Scientist: The target is a thioesterase domain-containing protein from Saccharomycetales, and the binder is a nanobody, numbered sequentially.

Target: MGKHNHRPRLYDFPFTKTIDSRWSDIDRYGHLNNTVYYVLYDALINSYYTAHCGWDPADASQQIGLVVSSATDYFDIVDGFPHPITLGLAVTKLGNSSVEFKIGVFQGAKDQQGIVNSYDTAKAIGKFVHVFVDRSTNKTNPNGLSPNLRNGLVKILKEKPNL

Starting nanobody: QVQLVESGGGSVQAGGSLRLSCAASGKTSSIRAMGWFRQAPGKEREGVAALSVGLGTTYYADSVKGRFTVSLDNAKNTVYLQMNSLKPEDTALYYCAASRRYGVGFPKEDVIDYWGQGTQVTVSA

Backbone model:
Amino acid sequence: MGKHNHRPRLYDFPFTKTIDSRWSDIDRYGHLNNTVYYVLYDALINSYYTAHCGWDPADASQQIGLVVSSATDYFDIVDGFPHPITLGLAVTKLGNSSVEFKIGVFQGAKDQQGIVNSYDTAKAIGKFVHVFVDRSTNKTNPNGLSPNLRNGLVKILKEKPNL
Amino acid sequence: QVQLVESGGGSVQAGGSLRLSCAASGKTSSIRAMGWFRQAPGKEREGVAALSVGLGTTYYADSVKGRFTVSLDNAKNTVYLQMNSLKPEDTALYYCAASRRYGVGFPKEDVIDYWGQGTQVTVSA
């Protein structure tokens, strides 16, 4: 199917987060600097790990995700400071030791009821791929993702949830 | 291909409580969110509460925050609406709704793929 030709809307993302934009993140035109997108993706993904995957970066016994691929498709301008930005996160592929994320970047405008417009169309789409390794060996575990990682990531896997 | 069946409506005095249930059957694997809308006589149907499948993220209309709680039993494919501290203005026909999208917008019915028949809630002063 031509799903990649398709600009998703905010309601397509199971995990979302609205952030304040920062003065330091804008380019000379007032738009979000292209390199800042990857900082936002990294922060969003790690927020998900800590909130839903039981992940603690200080726990040396836990697996660590290494970025092996990242990309962004830009469709529209994102205004930076002082405008808010809303990010959406989904898992599009969950392998034995790997996870592919899709990130939607939205302007984060609120409707008349103070709710971010769930019909908003993504201004950019990011892709991040992590491969998880044991910190002690720097190699993938033959048994795959730890249970806590897998259980948390499955919750945002597209085409997965039943009631 | 998905059927939604509400239950638990009825009459109650102001300050009372009711619990609505909505059982989903059929091709439920496609459902990404479930929730509740209500329609009072002479008014537009409005979103009340919703919940995403998977993460369990909840959404509430301002008028019901702190009084209503939406929850889901995945094993039974059933969403619940616990309604506490009921007021006469909560009187309405309550509809179960389900969407193949995660962001069930409370003012926006057009993302709803499946509706129940509705169950009446009446709150007397």
């Amino acid at each position: 199917m031509g799903k990649h030709n398709h600009r998703p809307r905010l309601y397509d993302f199971p995990f979302t987060k609205t952030i304040d934009s920062r003065w330091s993140d804008i380019d000379r035109y007032g738009h979000l600097n292209n390199t800042v997108y990857y900082v936002l993706y990294d922060a969003l993904i790690n927020s998900y790990y800590t909130a839903h995957c039981g992940w603690d970066p200080a726990d040396a016994s836990q697996q660590i995700g290494l970025v092996v691929s990242s990309a962004t498709d830009y469709f529209d301008i994102v205004d930076g400071f002082p405008h808010p930005i809303t990010l959406g996160l989904a898992v599009t592929k969950l392998g034995n030791s790997s996870v592919e994320f899709k990130i939607g970047v939205f302007q984060g405008a609120k409707d008349q009821q103070g709710i971010v417009n769930s019909y908003d169309t993504a201004k950019a789409i990011g892709k991040f791929v992590h491969v998880f390794v044991d910190r002690s060996t720097n190699k993938t575990n033959p048994n795959g993702l730890s249970p806590n990682l897998r259980n948390g990531l499955v919750k945002i896997l597209k085409e997965k949830p039943n009631l | 291909q998905v059927q939604l069946v509400e239950s638990g409506g009825g009459s109650v005095q102001a300050g009372g409580s009711l619990r609505l249930s909505c059982a989903a059957s059929g091709k439920t694997s496609s459902i990404r969110a479930m929730g509740w809308f209500r329609q009072a006589p002479g008014k537009e149907r409005e979103g009340v509460a919703a919940l995403s499948v998977g993460l369990g993220t909840t959404y509430y209309a301002d008028s019901v925050k702190g009084r209503f709680t939406v929850s889901l039993d995945n094993a039974k494919n059933t969403v619940y609406l616990q309604m506490n501290s009921l007021k006469p203005e909560d009187t309405a026909l309550y509809y179960c709704a389900a969407s193949r999208r995660y962001g069930v917008g409370f003012p926006k019915e057009d993302v709803i793929d499946y509706w129940g028949q509705g169950t009446q809630v009446t709150v007397s002063a």

Colleague: All structures and binding outcomes here come from computer prediction, not laboratory measurement.

Scientist: What happens with p.Gly54Ala in CDR2 and p.Phe106Leu in CDR3?

Colleague: The modelled interface improves, making this variant the current lead. The starting nanobody has no reliable placement, whereas now Ala54 grazes target Lys155 and Leu106 rests against target Ile115. Either change could be responsible.

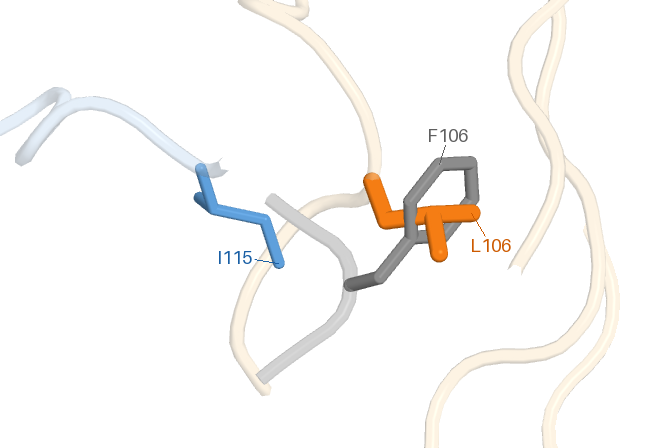
The p.Phe106Leu change beside target Ile115, with the old side chain gray, the new one orange and target residues blue. Each close-up shows one of several predicted models, with close polar atoms joined by dashes; a bond that most other predictions lack is treated as absent in the text.

Scientist: And p.Arg32Ile, in CDR1?

Colleague: That is expected to be a much weaker binder. Arg32 has no consistent target contact, yet with isoleucine the model cannot place the nanobody reliably. The contacts don't explain why.

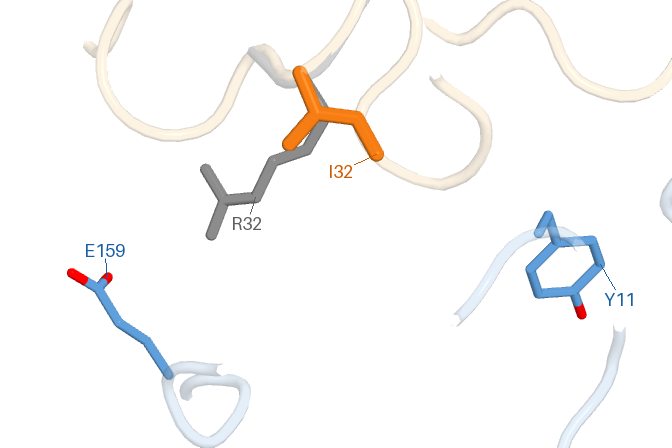
The p.Arg32Ile change, overlaid on the earlier pose, with target Tyr11 and Glu159.

Scientist: What about p.Val111Ile in CDR3?

Colleague: It comes out ahead in the prediction and is kept. Valine lies against target Tyr119, while isoleucine meets target Tyr11 instead. Its extra carbon may help it reach that ring.

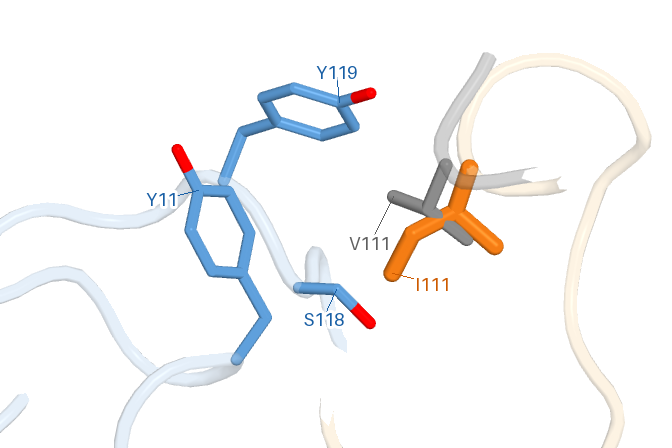
The p.Val111Ile change with target Tyr11, Ser118 and Tyr119.

Scientist: Suppose that position turns polar, with p.Ile111Asn?

Colleague: The modelled interface deteriorates, so isoleucine stays. The pose shifts, and Asn111 trades target Tyr11 for hydrogen bonds to target Ser118 and Tyr119, also leaning on the latter. Added hydrogen bonds need not help, since polar groups give up bonds to water to form them.

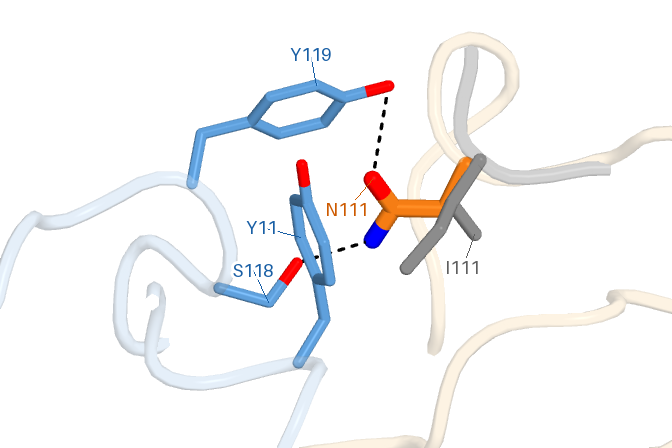
The p.Ile111Asn change with target Tyr11, Ser118 and Tyr119.

Scientist: How does p.Leu55Val in CDR2 fare with p.Tyr102Glu in CDR3?

Colleague: The variant is far less likely to bind, by the model, and its placement becomes uncertain. In the current lead, Leu55 nestles among target Phe15, Tyr48, His52, Lys155 and Ile156. Tyr102 lies along target Tyr11, Asp12, Phe13 and Pro14, with a backbone-to-backbone hydrogen bond to Tyr11. Valine shortens one side chain and glutamate replaces the other's ring with a charge; either could be costly.

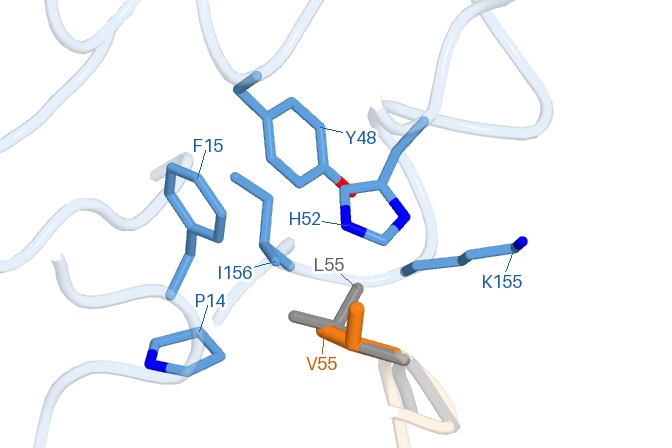
The p.Leu55Val change, overlaid on the earlier pose, with target Phe15, Tyr48, His52 and Ile156.

Scientist: And p.Leu55Lys alone?

Colleague: It is expected to reduce affinity sharply, and no dependable pose emerges. Leucine's surroundings are largely aromatic and hydrophobic, and include target Lys155, so a positive charge probably fits badly there.

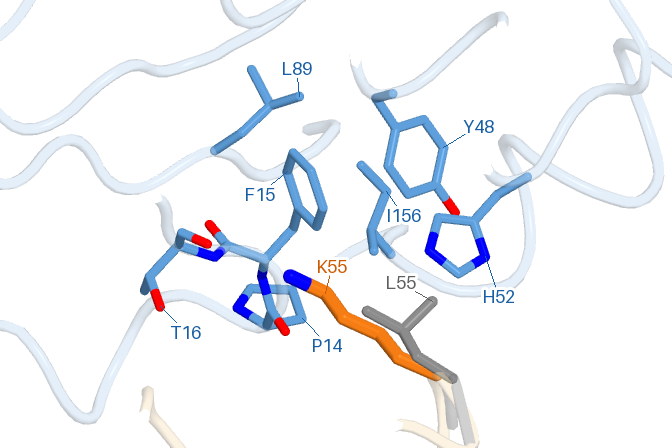
The p.Leu55Lys change, overlaid on the earlier pose, with target Phe15, Tyr48, His52 and Ile156.

Scientist: What of p.Leu55Ile with p.Lys108Asn in CDR3?

Colleague: The pair falls far behind in the prediction, without a settled pose. Isoleucine is leucine's size but branches closer to the backbone, which may spoil the fit. Asparagine also lacks the charge for Lys108's salt bridge to target Asp111, so the cause is ambiguous.

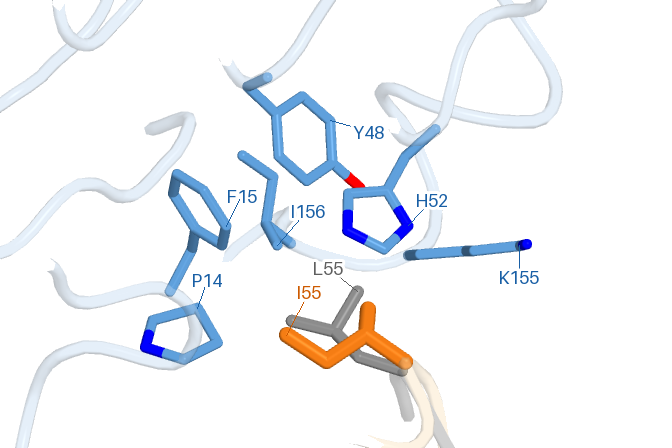
The p.Leu55Ile change with target Phe15, Tyr48, His52 and Ile156.

Scientist: Does p.Leu55Val behave differently alongside p.Val104Ile in CDR3?

Colleague: This too is expected to be a far weaker binder, with no reliable placement. Val104 touches target Leu10, where isoleucine might crowd it. Both variants carrying Val55 fare poorly, which suggests valine is too short, though neither isolates it.

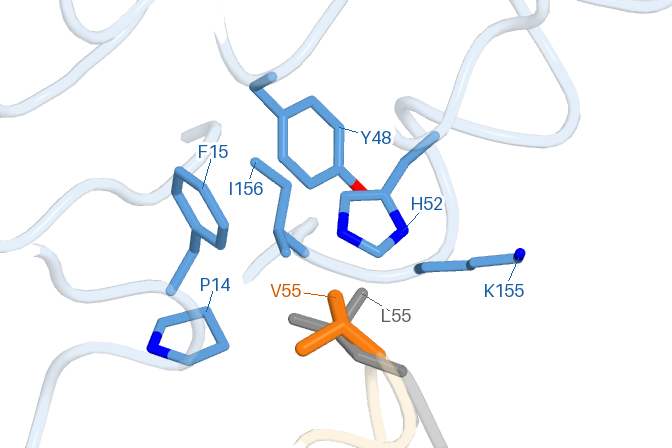
The p.Leu55Val change with target Pro14, Phe15, Tyr48 and Lys155.

Scientist: How about p.Tyr102Arg with p.Leu106Ile, both in CDR3?

Colleague: The modelled interface deteriorates badly, and the pose is unresolved. Leu106 only brushes target Ile115 in the current lead, so losing Tyr102's broad contact seems the likelier cause. Arginine could keep the backbone hydrogen bond, but cannot reproduce the ring.

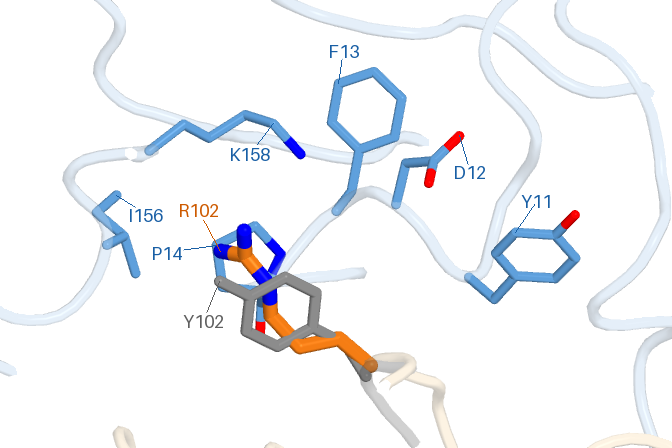
The p.Tyr102Arg change, overlaid on the earlier pose, with target Tyr11, Asp12, Phe13 and Pro14.

Scientist: What does p.Ser52Asn do in CDR2?

Colleague: It is expected to enhance affinity, and joins the current lead. Serine has no lasting target contact, but the longer asparagine hydrogen-bonds to the backbone of target Pro14, plausibly steadying CDR2. Elsewhere, Val104 gains a backbone hydrogen bond to target Ser118, while Tyr102 stops resting against target Tyr11 and Asp12.

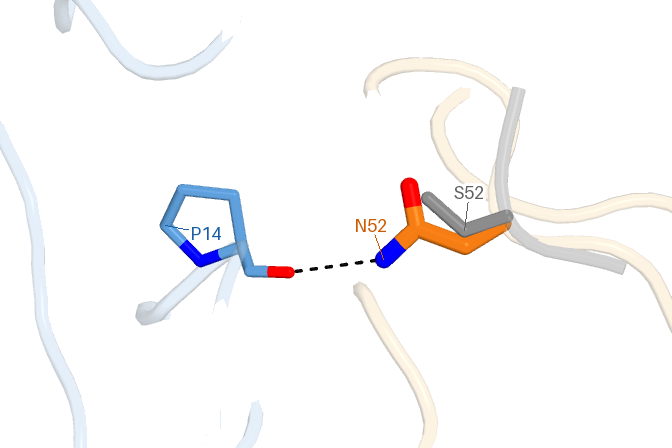
The p.Ser52Asn change with target Pro14.

Scientist: And p.Ala54Leu together with p.Tyr102Asn?

Colleague: By the model, binding is much less likely, and the placement is doubtful. Ala54 just skims target Pro14 and Lys155, where leucine may be too bulky. Asparagine, meanwhile, offers little to replace Tyr102's ring against target Phe13 and Pro14.

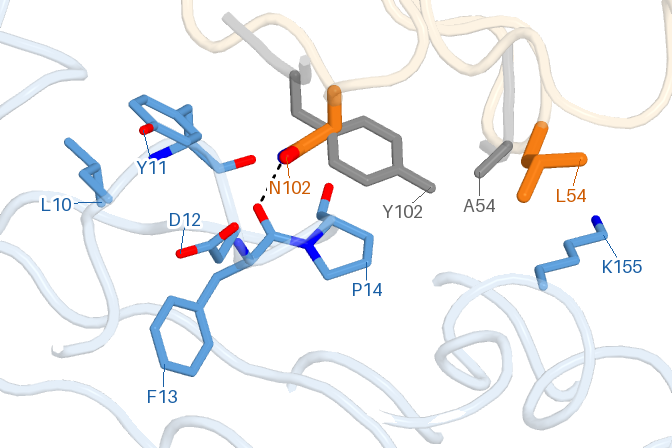
The p.Tyr102Asn and p.Ala54Leu changes with target Tyr11, Phe13, Pro14 and Lys155.

Scientist: What about two methionines, p.Tyr102Met and p.Ile111Met?

Colleague: They come out far behind in the prediction, with no trustworthy pose. Methionine is hydrophobic but flexible, so it may match neither Tyr102's flat ring on target Phe13 and Pro14 nor Ile111's branched shape on target Tyr11. Their effects can't be separated.

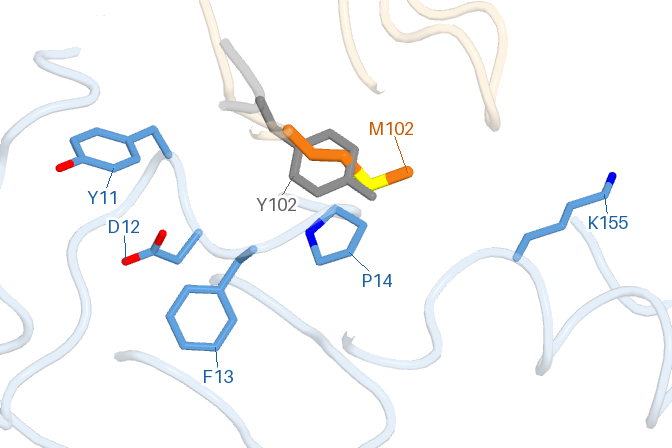
The p.Tyr102Met change with target Tyr11, Asp12, Phe13 and Pro14.

Scientist: And two tryptophans, p.Asn52Trp and p.Tyr102Trp?

Colleague: Expected affinity drops steeply, and the model cannot settle on a pose. Both original residues contact target Pro14, and two larger side chains may overcrowd that spot or disrupt Asn52's hydrogen bond. Keeping position 102 aromatic is not enough in this pairing.

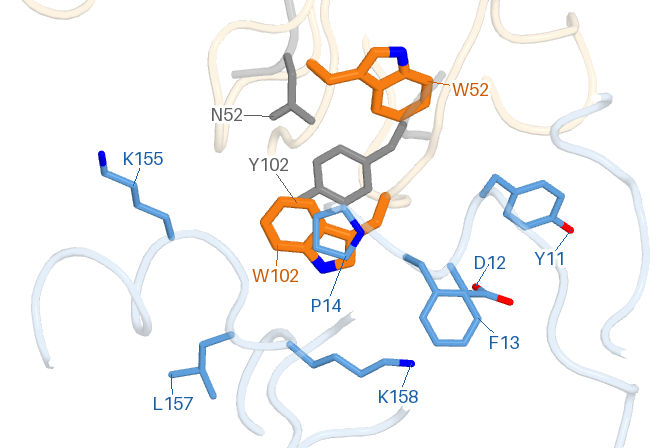
The p.Tyr102Trp and p.Asn52Trp changes with target Tyr11, Phe13, Pro14 and Lys155.

Scientist: What comes of p.Ala54Asp with p.Pro107Leu in CDR3?

Colleague: This is expected to be a stronger binder, and both changes carry forward. Asp54 only grazes target Lys155, having left Pro14; the opposite charges may help, although no salt bridge appears. Neither residue at 107 makes steady target contact, but replacing proline could relax the loop. Tyr102 again rests against target Tyr11 and Asp12, while Val104's bond to target Ser118 and Ile111's contact with Tyr11 disappear. Neither change can be credited alone.

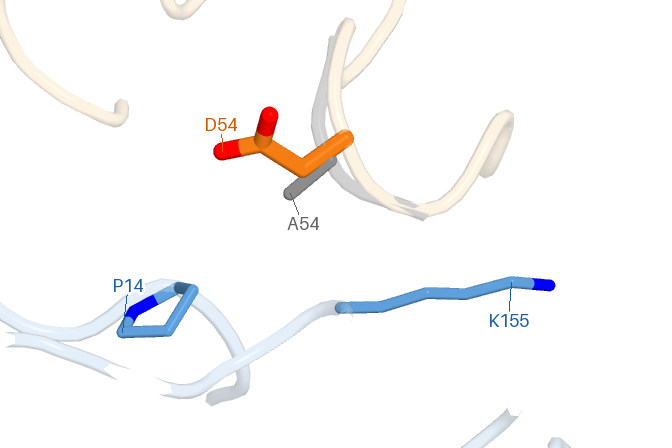
The p.Ala54Asp change with target Pro14 and Lys155.

Scientist: What about p.Asn52Val with p.Leu55Tyr?

Colleague: The modelled interface deteriorates severely, leaving the placement uncertain. Valine's side chain cannot hydrogen-bond to target Pro14, and tyrosine may be too large for leucine's niche by target Phe15 and Tyr48. Either might account for it.

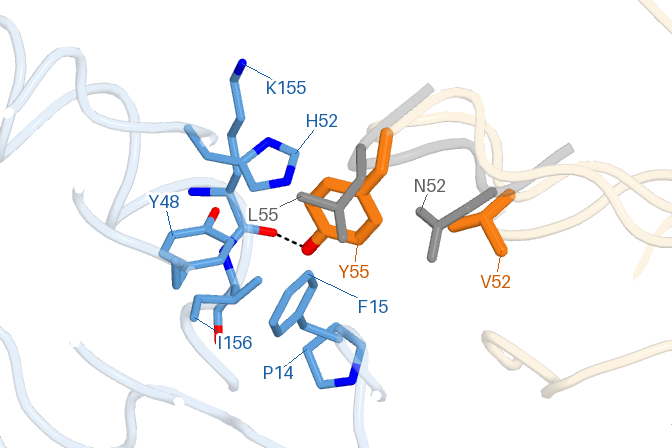
The p.Leu55Tyr and p.Asn52Val changes with target Pro14, Phe15, Tyr48 and His52.

Scientist: And p.Asp54Tyr?

Colleague: It lands far behind in the prediction, so aspartate stays. Tyrosine likewise just brushes target Lys155, and binder Arg32 no longer sits near the like-charged target Lys158. Those contacts don't explain the drop, though added bulk or lost negative charge might.

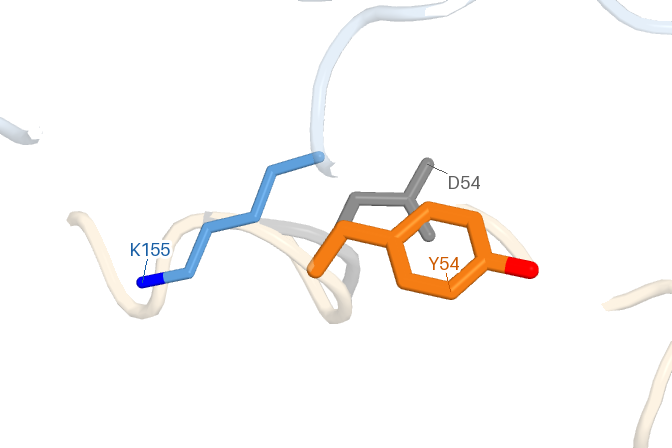
The p.Asp54Tyr change with target Lys155.

Scientist: Which design is best overall?

Colleague: The current lead, carrying p.Ser52Asn, p.Gly54Asp, p.Phe106Leu, p.Pro107Leu and p.Val111Ile. By the model it is far more likely to bind than the start, and its interface is predicted with confidence.

Final nanobody: QVQLVESGGGSVQAGGSLRLSCAASGKTSSIRAMGWFRQAPGKEREGVAALNVDLGTTYYADSVKGRFTVSLDNAKNTVYLQMNSLKPEDTALYYCAASRRYGVGLLKEDIIDYWGQGTQVTVSA

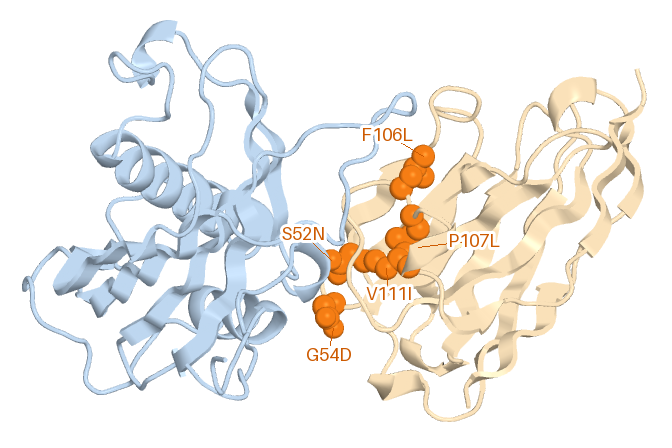
The whole final complex, with the target pale blue, the binder pale orange and side chains differing from the start as orange spheres.

Scientist: So what does this target want from a binder?

Colleague: The predictions favor leucine at binder position 55, in the largely hydrophobic niche around target Phe15, Tyr48 and Ile156, and tyrosine at 102, along the target loop and helix from Tyr11 to Pro14. Every replacement of either fares poorly, though only p.Leu55Lys appears alone. They also favor asparagine at 52, hydrogen-bonding to the target's Pro14 backbone.

Supporting contacts come from binder Arg101 on target Tyr11, Val104 on target Leu10 and Val116, Lys108 salt-bridging to target Asp111, and Asp110 forming a backbone hydrogen bond to target Tyr119.

At binder position 54, the predictions favor something compact, possibly acidic. Isoleucine is preferred at 111, although its direct contact does not persist. They argue against positive charge at 55, bulk at 54, asparagine at 111 and isoleucine in place of Arg32, a reminder that residues with little target contact can still matter.